Q: The target is a DUF6471 domain-containing protein from Alteromonadaceae.

Target sequence: MDRNQWRMAVQRIVRSEMSIRGVKYQGLSDRLAEVGIDQTADNLRNKVNKGILGADLLLQILFVLNARALSVETIASVLDEHE

Starting minibinder: SEQTRRRILAEFERKFEELVEEARQAEEEVRRQAGSDGEEEKLLAEILMRALEKYSALMSQMQAALASQ

A model of the two together, with the target as the first chain:
């Protein structure tokens, strides 16, 4: 699995979880601020869109979105039908 | 029991915080050590992949423990 596929998978995971929860980037920014993480909505949108999201921030995003049931099979299916 | 449920959630939160710090430290080490931009990008992608796998395993463990209550 190459680097671009991982960046796209991360982008799809974050966007999917936001959609499930009905959370837009300002809402995400607000949730992160509640746990002490300062990221503006514009910064979050840019990082997700360009695939420049660090692993630590990704985990915090998943946590504040209350993301559940991210299995190995779910991650593989987000990376498309190759795995 | 509610006390047991609280213990399960607290253990998850502790392990989650450890996972976040582990990822942060790994990324810092990669940026200090990587000899080329290509090597750095490959190593950062590996950290992302491992972080997602560990998070998913941790969530599965928490869900299984809560379901057994």
């Amino acid at each position: 699995m190459d680097r671009n596929q991982w960046r796209m998978a991360v982008q799809r995971i974050v966007r999917s979880e936001m959609s499930i929860r009905g959370v837009k980037y300002q809402g995400l920014s607000d949730r992160l601020a509640e746990v002490g993480i300062d990221q503006t909505a514009d910064n979050l949108r840019n990082k997700v869109n360009k695939g420049i999201l660090g692993a630590d921030l990704l985990l915090q995003i998943l946590f504040v979105l209350n993301a559940r049931a991210l299995s190995v099979e779910t991650i593989a299916s987000v990376l498309d039908e190759h795995e | 029991s509610e006390q047991t449920r609280r213990r399960i959630l607290a253990e998850f939160e502790r392990k989650f915080e450890e996972l976040v710090e582990e990822a942060r430290q790994a990324e810092e080490e990669v940026r200090r050590q990587a000899g080329s931009d290509g090597e750095e990008e490959k190593l950062l992608a590996e950290i992302l992949m491992r972080a997602l796998e560990k998070y998913s395993a941790l969530m599965s463990q928490m869900q299984a423990a809560l379901a057994s209550q």

A: All structures and outcomes here are computed predictions rather than measurements, and real binding may differ.

Q: The binder's Glu53, on helix 2, has no steady contact with the target. Is E53R predicted to bind better, worse or equivalently?

A: Equivalently. Arg53 finds no lasting partner either, and the binder's Glu41 loses its salt bridge to target Arg7. The starting design remains the reference.

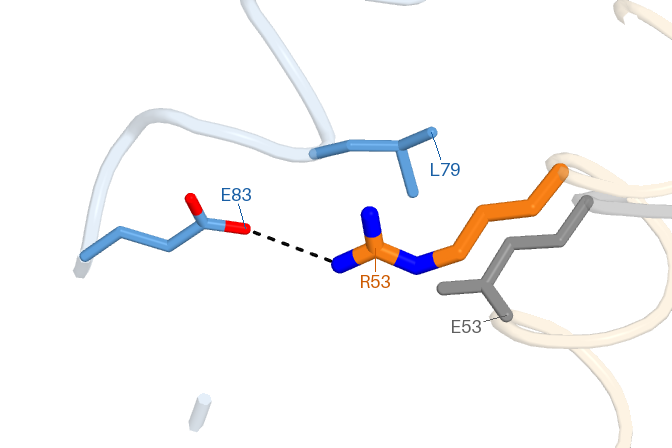
E53R near target Leu79 and Glu83, with the old side chain gray, the new one orange and target residues blue. Dashes in these pictures mark polar contacts in a single prediction; the description keeps to bonds found in a majority of the models.

Q: On helix 1, binder Arg24 packs against target Asp56 and forms a salt bridge with it, while Leu48 on helix 2 touches target Ala55 and Leu58. What is the expected effect of R24E/L48V?

A: Essentially none. Glu24 still touches Asp56, now with a like charge, and Val48 meets target Trp6 and Ala55. That tolerance suggests the salt bridge is dispensable.

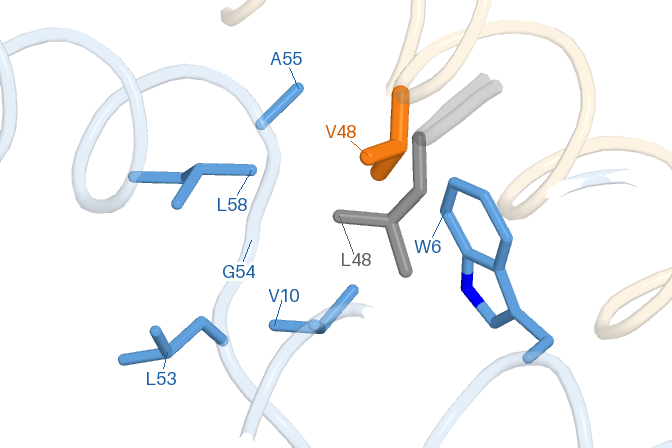
L48V with target Trp6, Val10, Leu53, Gly54, Ala55 and Leu58.

Q: Further along helix 2, Ser56 grazes target Leu70 and Ile75, and Gln63 grazes target Arg68 and Ala69. Does S56N/Q63D strengthen or weaken the modelled complex?

A: It strengthens it and becomes the reference. Asn56 packs against Leu70 and hydrogen-bonds to its backbone, while Asp63 forms a salt bridge with Arg68. Binder Tyr55 gains a hydrogen bond to the backbone of target Leu62. Polar partners plausibly anchor this target loop, though neither mutation can be credited alone.

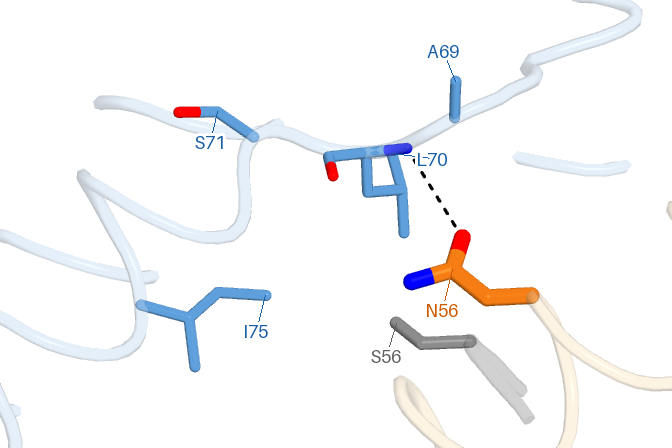
S56N with target Ala69, Leu70, Ser71 and Ile75.

Q: Binder Val20 sits against target Asp56, Leu59 and Gln60, and Asn56 holds the backbone of target Leu70. How does V20F/N56I rate in the predictions?

A: Far worse, with no reliable binding pose to read contacts from. Phenylalanine may crowd the valine's site, and isoleucine's side chain cannot hydrogen-bond. Either could be responsible.

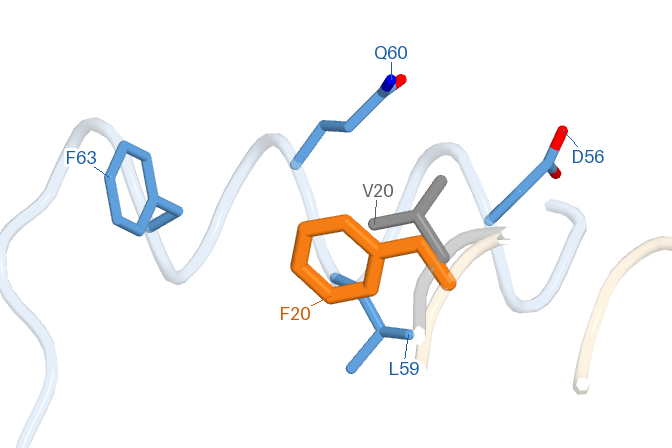
V20F, overlaid on the earlier design's pose, with target Asp56, Leu59, Gln60 and Phe63.

Q: In the reference, binder Leu48 contacts target Trp6, Val10, Ala55 and Leu58, while Met49 has no steady partner. What should L48G/M49L do to predicted binding?

A: Enhance it, making this the new reference. Gly48 only brushes Trp6 and Ala55, and Leu49 lightly touches target Met1, Trp6 and Val72. These contacts don't explain the gain. Removing bulk might let the helix settle differently, but that is conjecture.

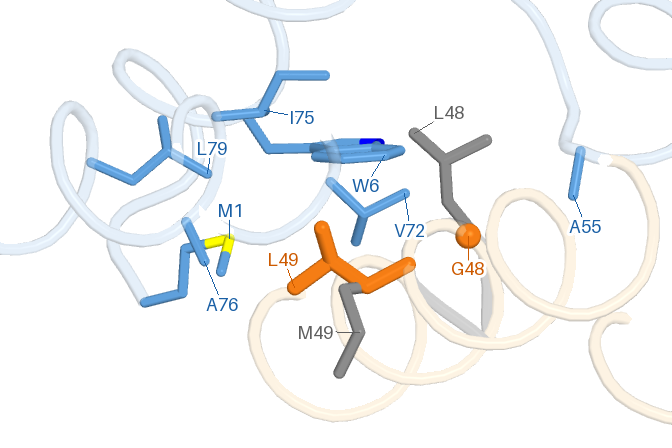
L48G/M49L with target Met1, Trp6, Ala55, Val72, Ile75, Ala76 and Leu79.

Q: Binder Leu49 has only those light contacts. Does L49I tighten or loosen the modelled complex?

A: Neither, so leucine stays. Ile49 packs against target Trp6, Ala76 and Leu79. This hydrophobic patch seems to accept either isomer, and closer packing need not bring an advantage.

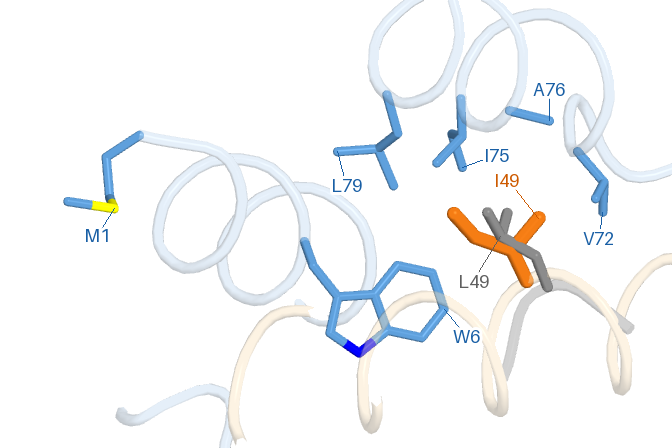
L49I with target Met1, Trp6, Val72, Ile75, Ala76 and Leu79.

Q: Binder Glu27, on helix 1, packs against target Gly54 and Ala55 and hydrogen-bonds to the Ala55 backbone, close to the like-charged target Asp56. Binder Glu53 has no steady contact. Evaluate E27R/E53I.

A: A worse binder, by prediction. Arg27 gains a salt bridge to Asp56 but gives up both the packing and the hydrogen bond at Ala55, and Ile53 finds no partner. The backbone bond may be worth more than matching charges, though the second mutation clouds that reading.

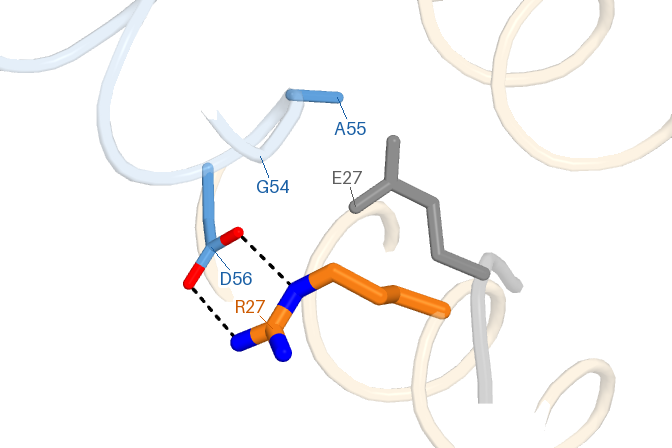
E27R with target Gly54, Ala55 and Asp56.

Q: What is expected from E27D alone, which shortens the binder side chain lying against target Gly54 and Ala55?

A: Diminished binding. Asp27 keeps the hydrogen bond and remains near target Asp56, but the packing is gone. Glutamate's extra methylene probably lets it bond and pack at once.

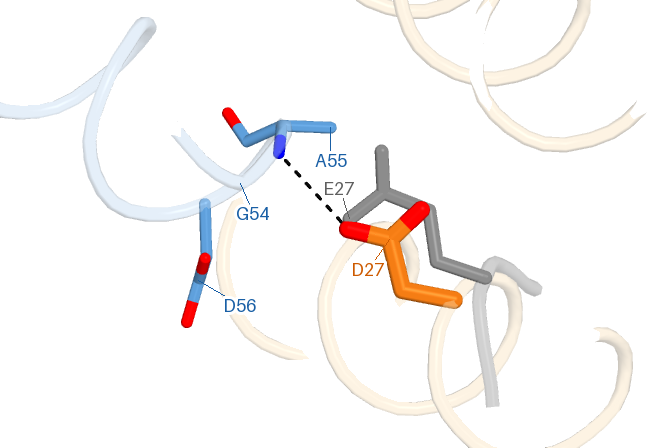
E27D with target Gly54, Ala55 and Asp56.

Q: E27Y/D63E replaces that same glutamate, along with the binder aspartate paired with target Arg68. Is the modelled complex stronger or weaker?

A: Much weaker. Tyr27 packs against target Gly54 and Ala55 without the hydrogen bond, and Glu63 hardly reaches Arg68. Binder Asn56 also lets go of target Leu70. Losing polar anchors on both helices probably explains the size of the drop.

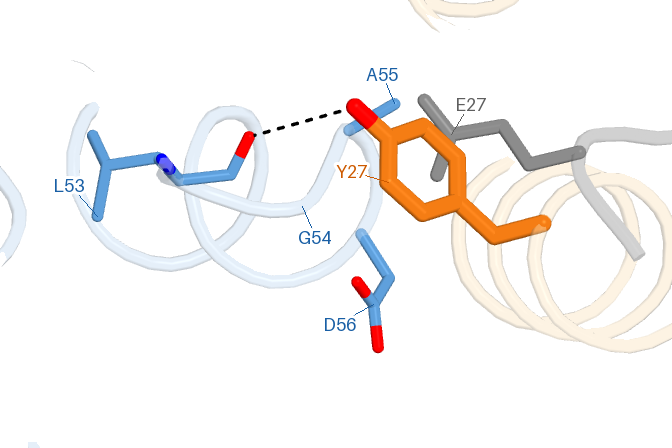
E27Y with target Leu53, Gly54, Ala55 and Asp56.

Q: Binder Glu41, early in helix 2, rests against target Arg3. Is E41W predicted to be better, worse or equivalent?

A: Equivalent, and it is not kept. Trp41 spreads over target Met1, Asp2 and Arg3. The end of a chain is often mobile, so covering it may be worth little.

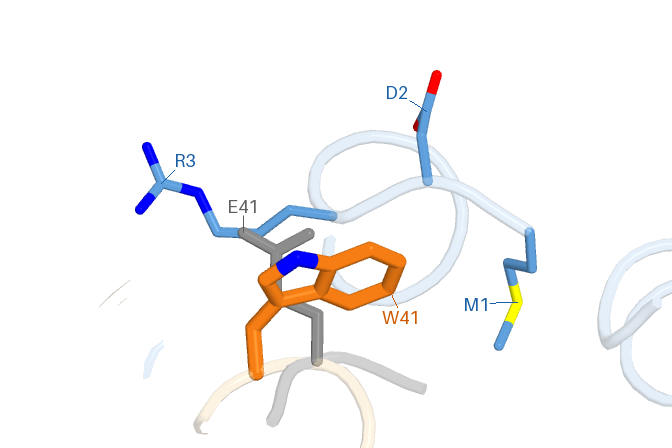
E41W with target Met1, Asp2 and Arg3.

Q: Binder Ala23 touches target Ala55, and Leu49 brushes target Met1, Trp6 and Val72. What effect is expected from A23V/L49I?

A: No appreciable effect, so the reference stands. Val23 reaches target Asp56 as well as Ala55, and Ile49 packs against Met1, Trp6 and Leu79. Position 23 apparently has room for a little more bulk without rewarding it.

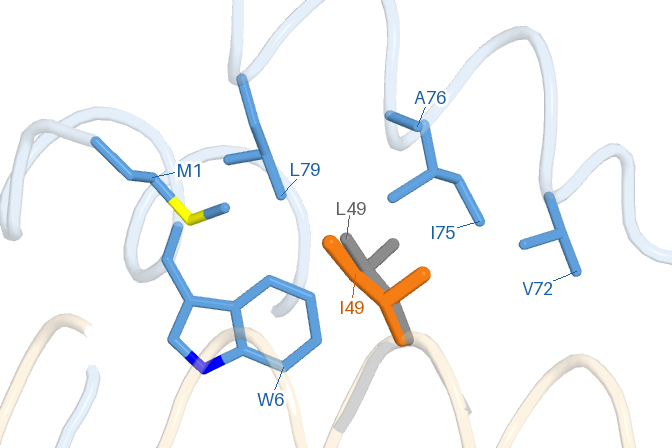
L49I with target Met1, Trp6, Val72, Ile75, Ala76 and Leu79.

Q: Binder Val20 contacts target Asp56, Leu59 and Gln60, while Asn56 packs against target Ala69 and Leu70 and bonds to the Leu70 backbone. Does V20A/N56S strengthen or weaken predicted binding?

A: It weakens it greatly. Ala20 only skims Asp56 and Leu59, and Ser56 loses the hydrogen bond, just grazing target Val72 and Ile75. Both side chains may be too short for the original contacts, but their shares of the loss cannot be separated.

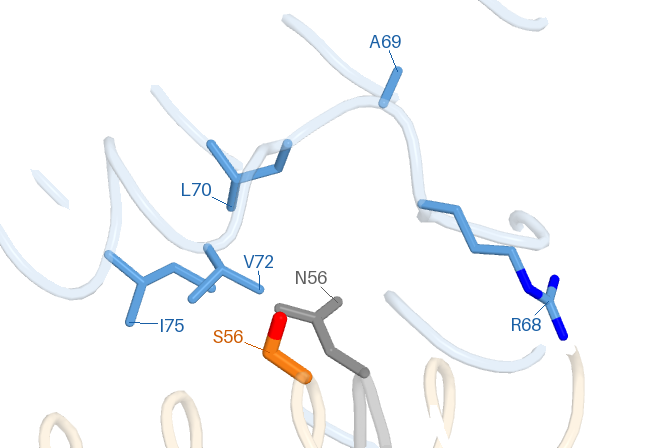
N56S with target Arg68, Ala69, Leu70, Val72 and Ile75.

Q: Binder Glu53 still lacks a steady partner. How does E53D compare in the predictions?

A: About the same, so glutamate stays. Asp53 makes only glancing contact with target Val72, and a short acid probably has little to offer that hydrophobic side chain.

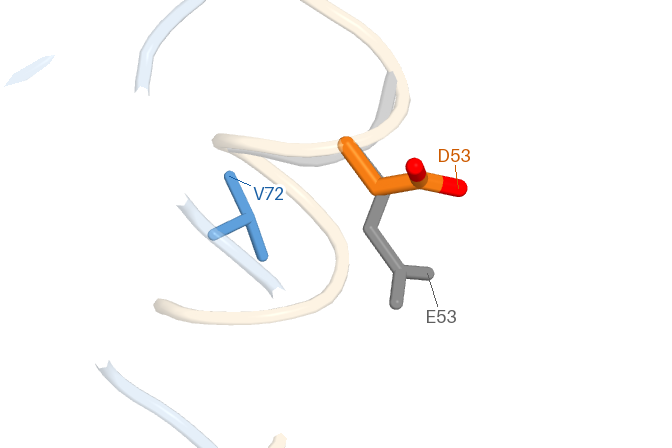
E53D with target Val72.

Q: What is the expected effect of E53R, replacing that unpartnered glutamate in the current reference?

A: Enhanced binding, and it becomes the reference. Arg53 packs against target Val72 and forms a salt bridge with target Glu73, while binder Leu49 gains contact with target Ile75 and Leu79. Arginine's long stem and positive tip suit this site. It made no difference in the starting design, so the intervening mutations presumably bring these partners within reach.

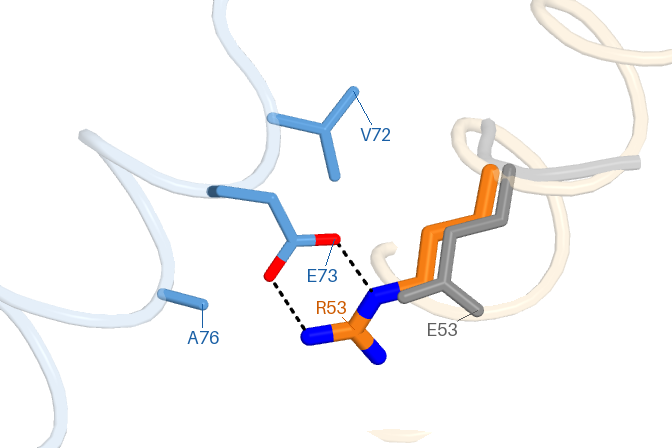
E53R with target Val72, Glu73 and Ala76.

Q: Binder Arg24 leans on target Asp56, and binder Asn56 holds target Ala69 and Leu70. Does R24V/N56S make the modelled complex stronger or weaker?

A: Weaker. Val24 still touches Asp56. Ser56 hydrogen-bonds to the Ala69 backbone instead of Leu70's, and binder Leu49 loses target Trp6 and Ile75. Since position 24 tolerated glutamate earlier, the serine is the likelier cause, although it is not isolated here.

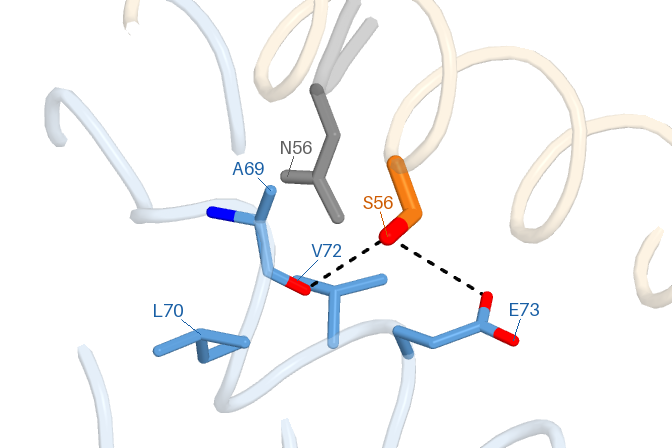
N56S with target Ala69, Leu70, Val72 and Glu73.

Q: Binder Asp63 packs against target Arg68 and pairs with its charge. Evaluate D63P.

A: A far worse predicted binder. Pro63 has no steady contact, and the binder's Leu49 and Arg53 lose packing too. Besides removing the salt bridge, proline probably distorts helix 2, which would explain the more distant losses.

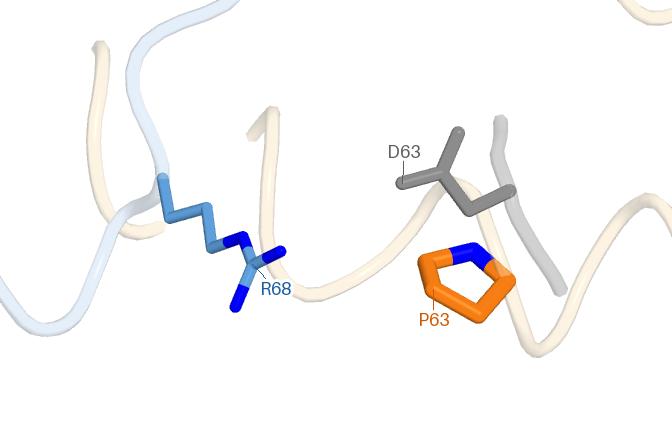
D63P with target Arg68.

Q: On helix 1, binder Phe16 covers target Leu59, Gln60 and Phe63. What is F16K expected to do?

A: Very little, and phenylalanine stays. Lys16 retains only Phe63, but the binder's Val20 and Leu58 now touch that residue too. These neighbours and lysine's long hydrocarbon stem may make up for the ring.

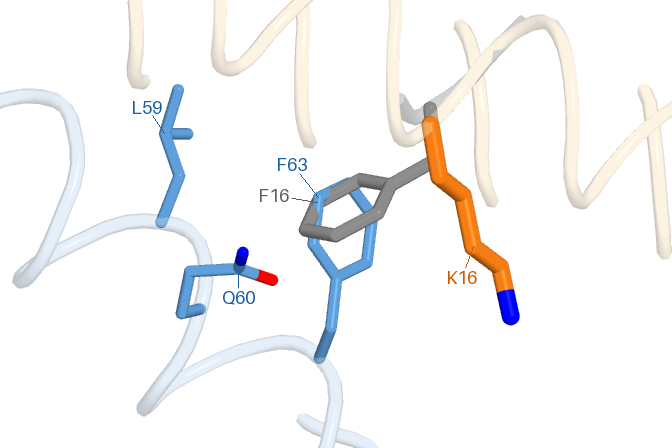
F16K with target Leu59, Gln60 and Phe63.

Q: F16S/E46A changes the same phenylalanine along with binder Glu46, which just brushes target Met1. Does it strengthen or weaken predicted binding?

A: It weakens it sharply. Ser16 touches only target Phe63, and Ala46 has no steady contact. On helix 2, Arg53 loses its salt bridge to target Glu73, and Leu49 and Leu52 lose some packing. Serine may be too small to substitute as lysine does, but E46A could also contribute.

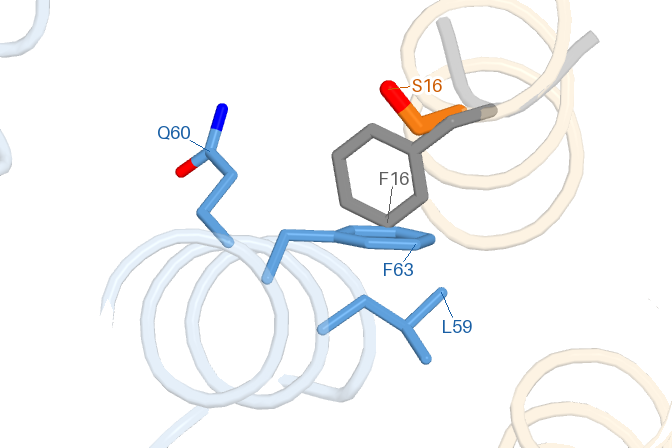
F16S with target Leu59, Gln60 and Phe63.

Q: Binder Phe16 lies over target Leu59, Gln60 and Phe63, and Glu27 bonds to the backbone of target Ala55. Is F16I/E27I predicted to be better, worse or equivalent?

A: Far worse, and the binder cannot be placed with confidence. Isoleucine cannot make Glu27's hydrogen bond, and its branched shape may fit position 16 poorly. Without a dependable structure, both explanations are tentative.

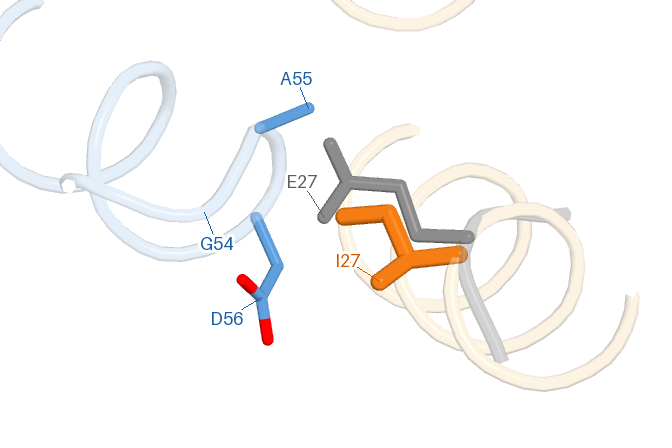
E27I, overlaid on the earlier design's pose, with target Gly54, Ala55 and Asp56.

Q: Which design comes out best overall?

A: The one carrying L48G/M49L/E53R/S56N/Q63D. It is predicted to bind far better than the start, with a confidently modelled interface.

Final sequence: SEQTRRRILAEFERKFEELVEEARQAEEEVRRQAGSDGEEEKLLAEIGLRALRKYNALMSQMDAALASQ

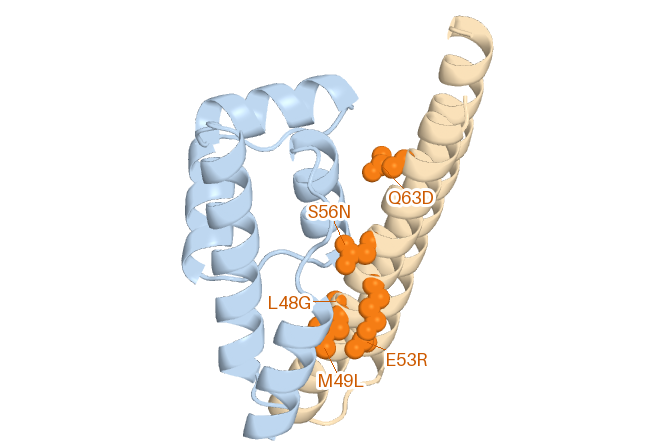
The whole final complex, with the target pale blue, the binder pale orange and side chains that differ from the start as orange spheres.

Q: What does this target want from a binder?

A: The predictions favor a hydrophobic centre flanked by polar anchors of the right length. The binder's Phe16, Leu19, Val20, Ala51 and Tyr55 surround target Leu59, with Tyr55 also bonding to the backbones of target Leu62 and Ala67. Binder Leu49 and Leu52 cover the patch around target Trp6. Of these, Leu19, Ala51, Leu52 and Tyr55 are never varied, so their importance is inferred from contacts alone.

For anchors, the predictions favor binder Glu27 at the target's Ala55 backbone, Asn56 at its Leu70 backbone and Asp63 at its Arg68. With the other helix 2 mutations in place, Arg53 adds a pairing with target Glu73. They also favor glycine at binder position 48 together with leucine at 49, where isoleucine does about as well, and a long side chain at 16, where lysine is tolerated.

Extra bulk at binder positions 23 and 41 brings no predicted gain. Avoid shortening Glu27 or putting proline at 63, and be wary of resizing Val20 or replacing Asn56, although the evidence for those two comes from paired mutations.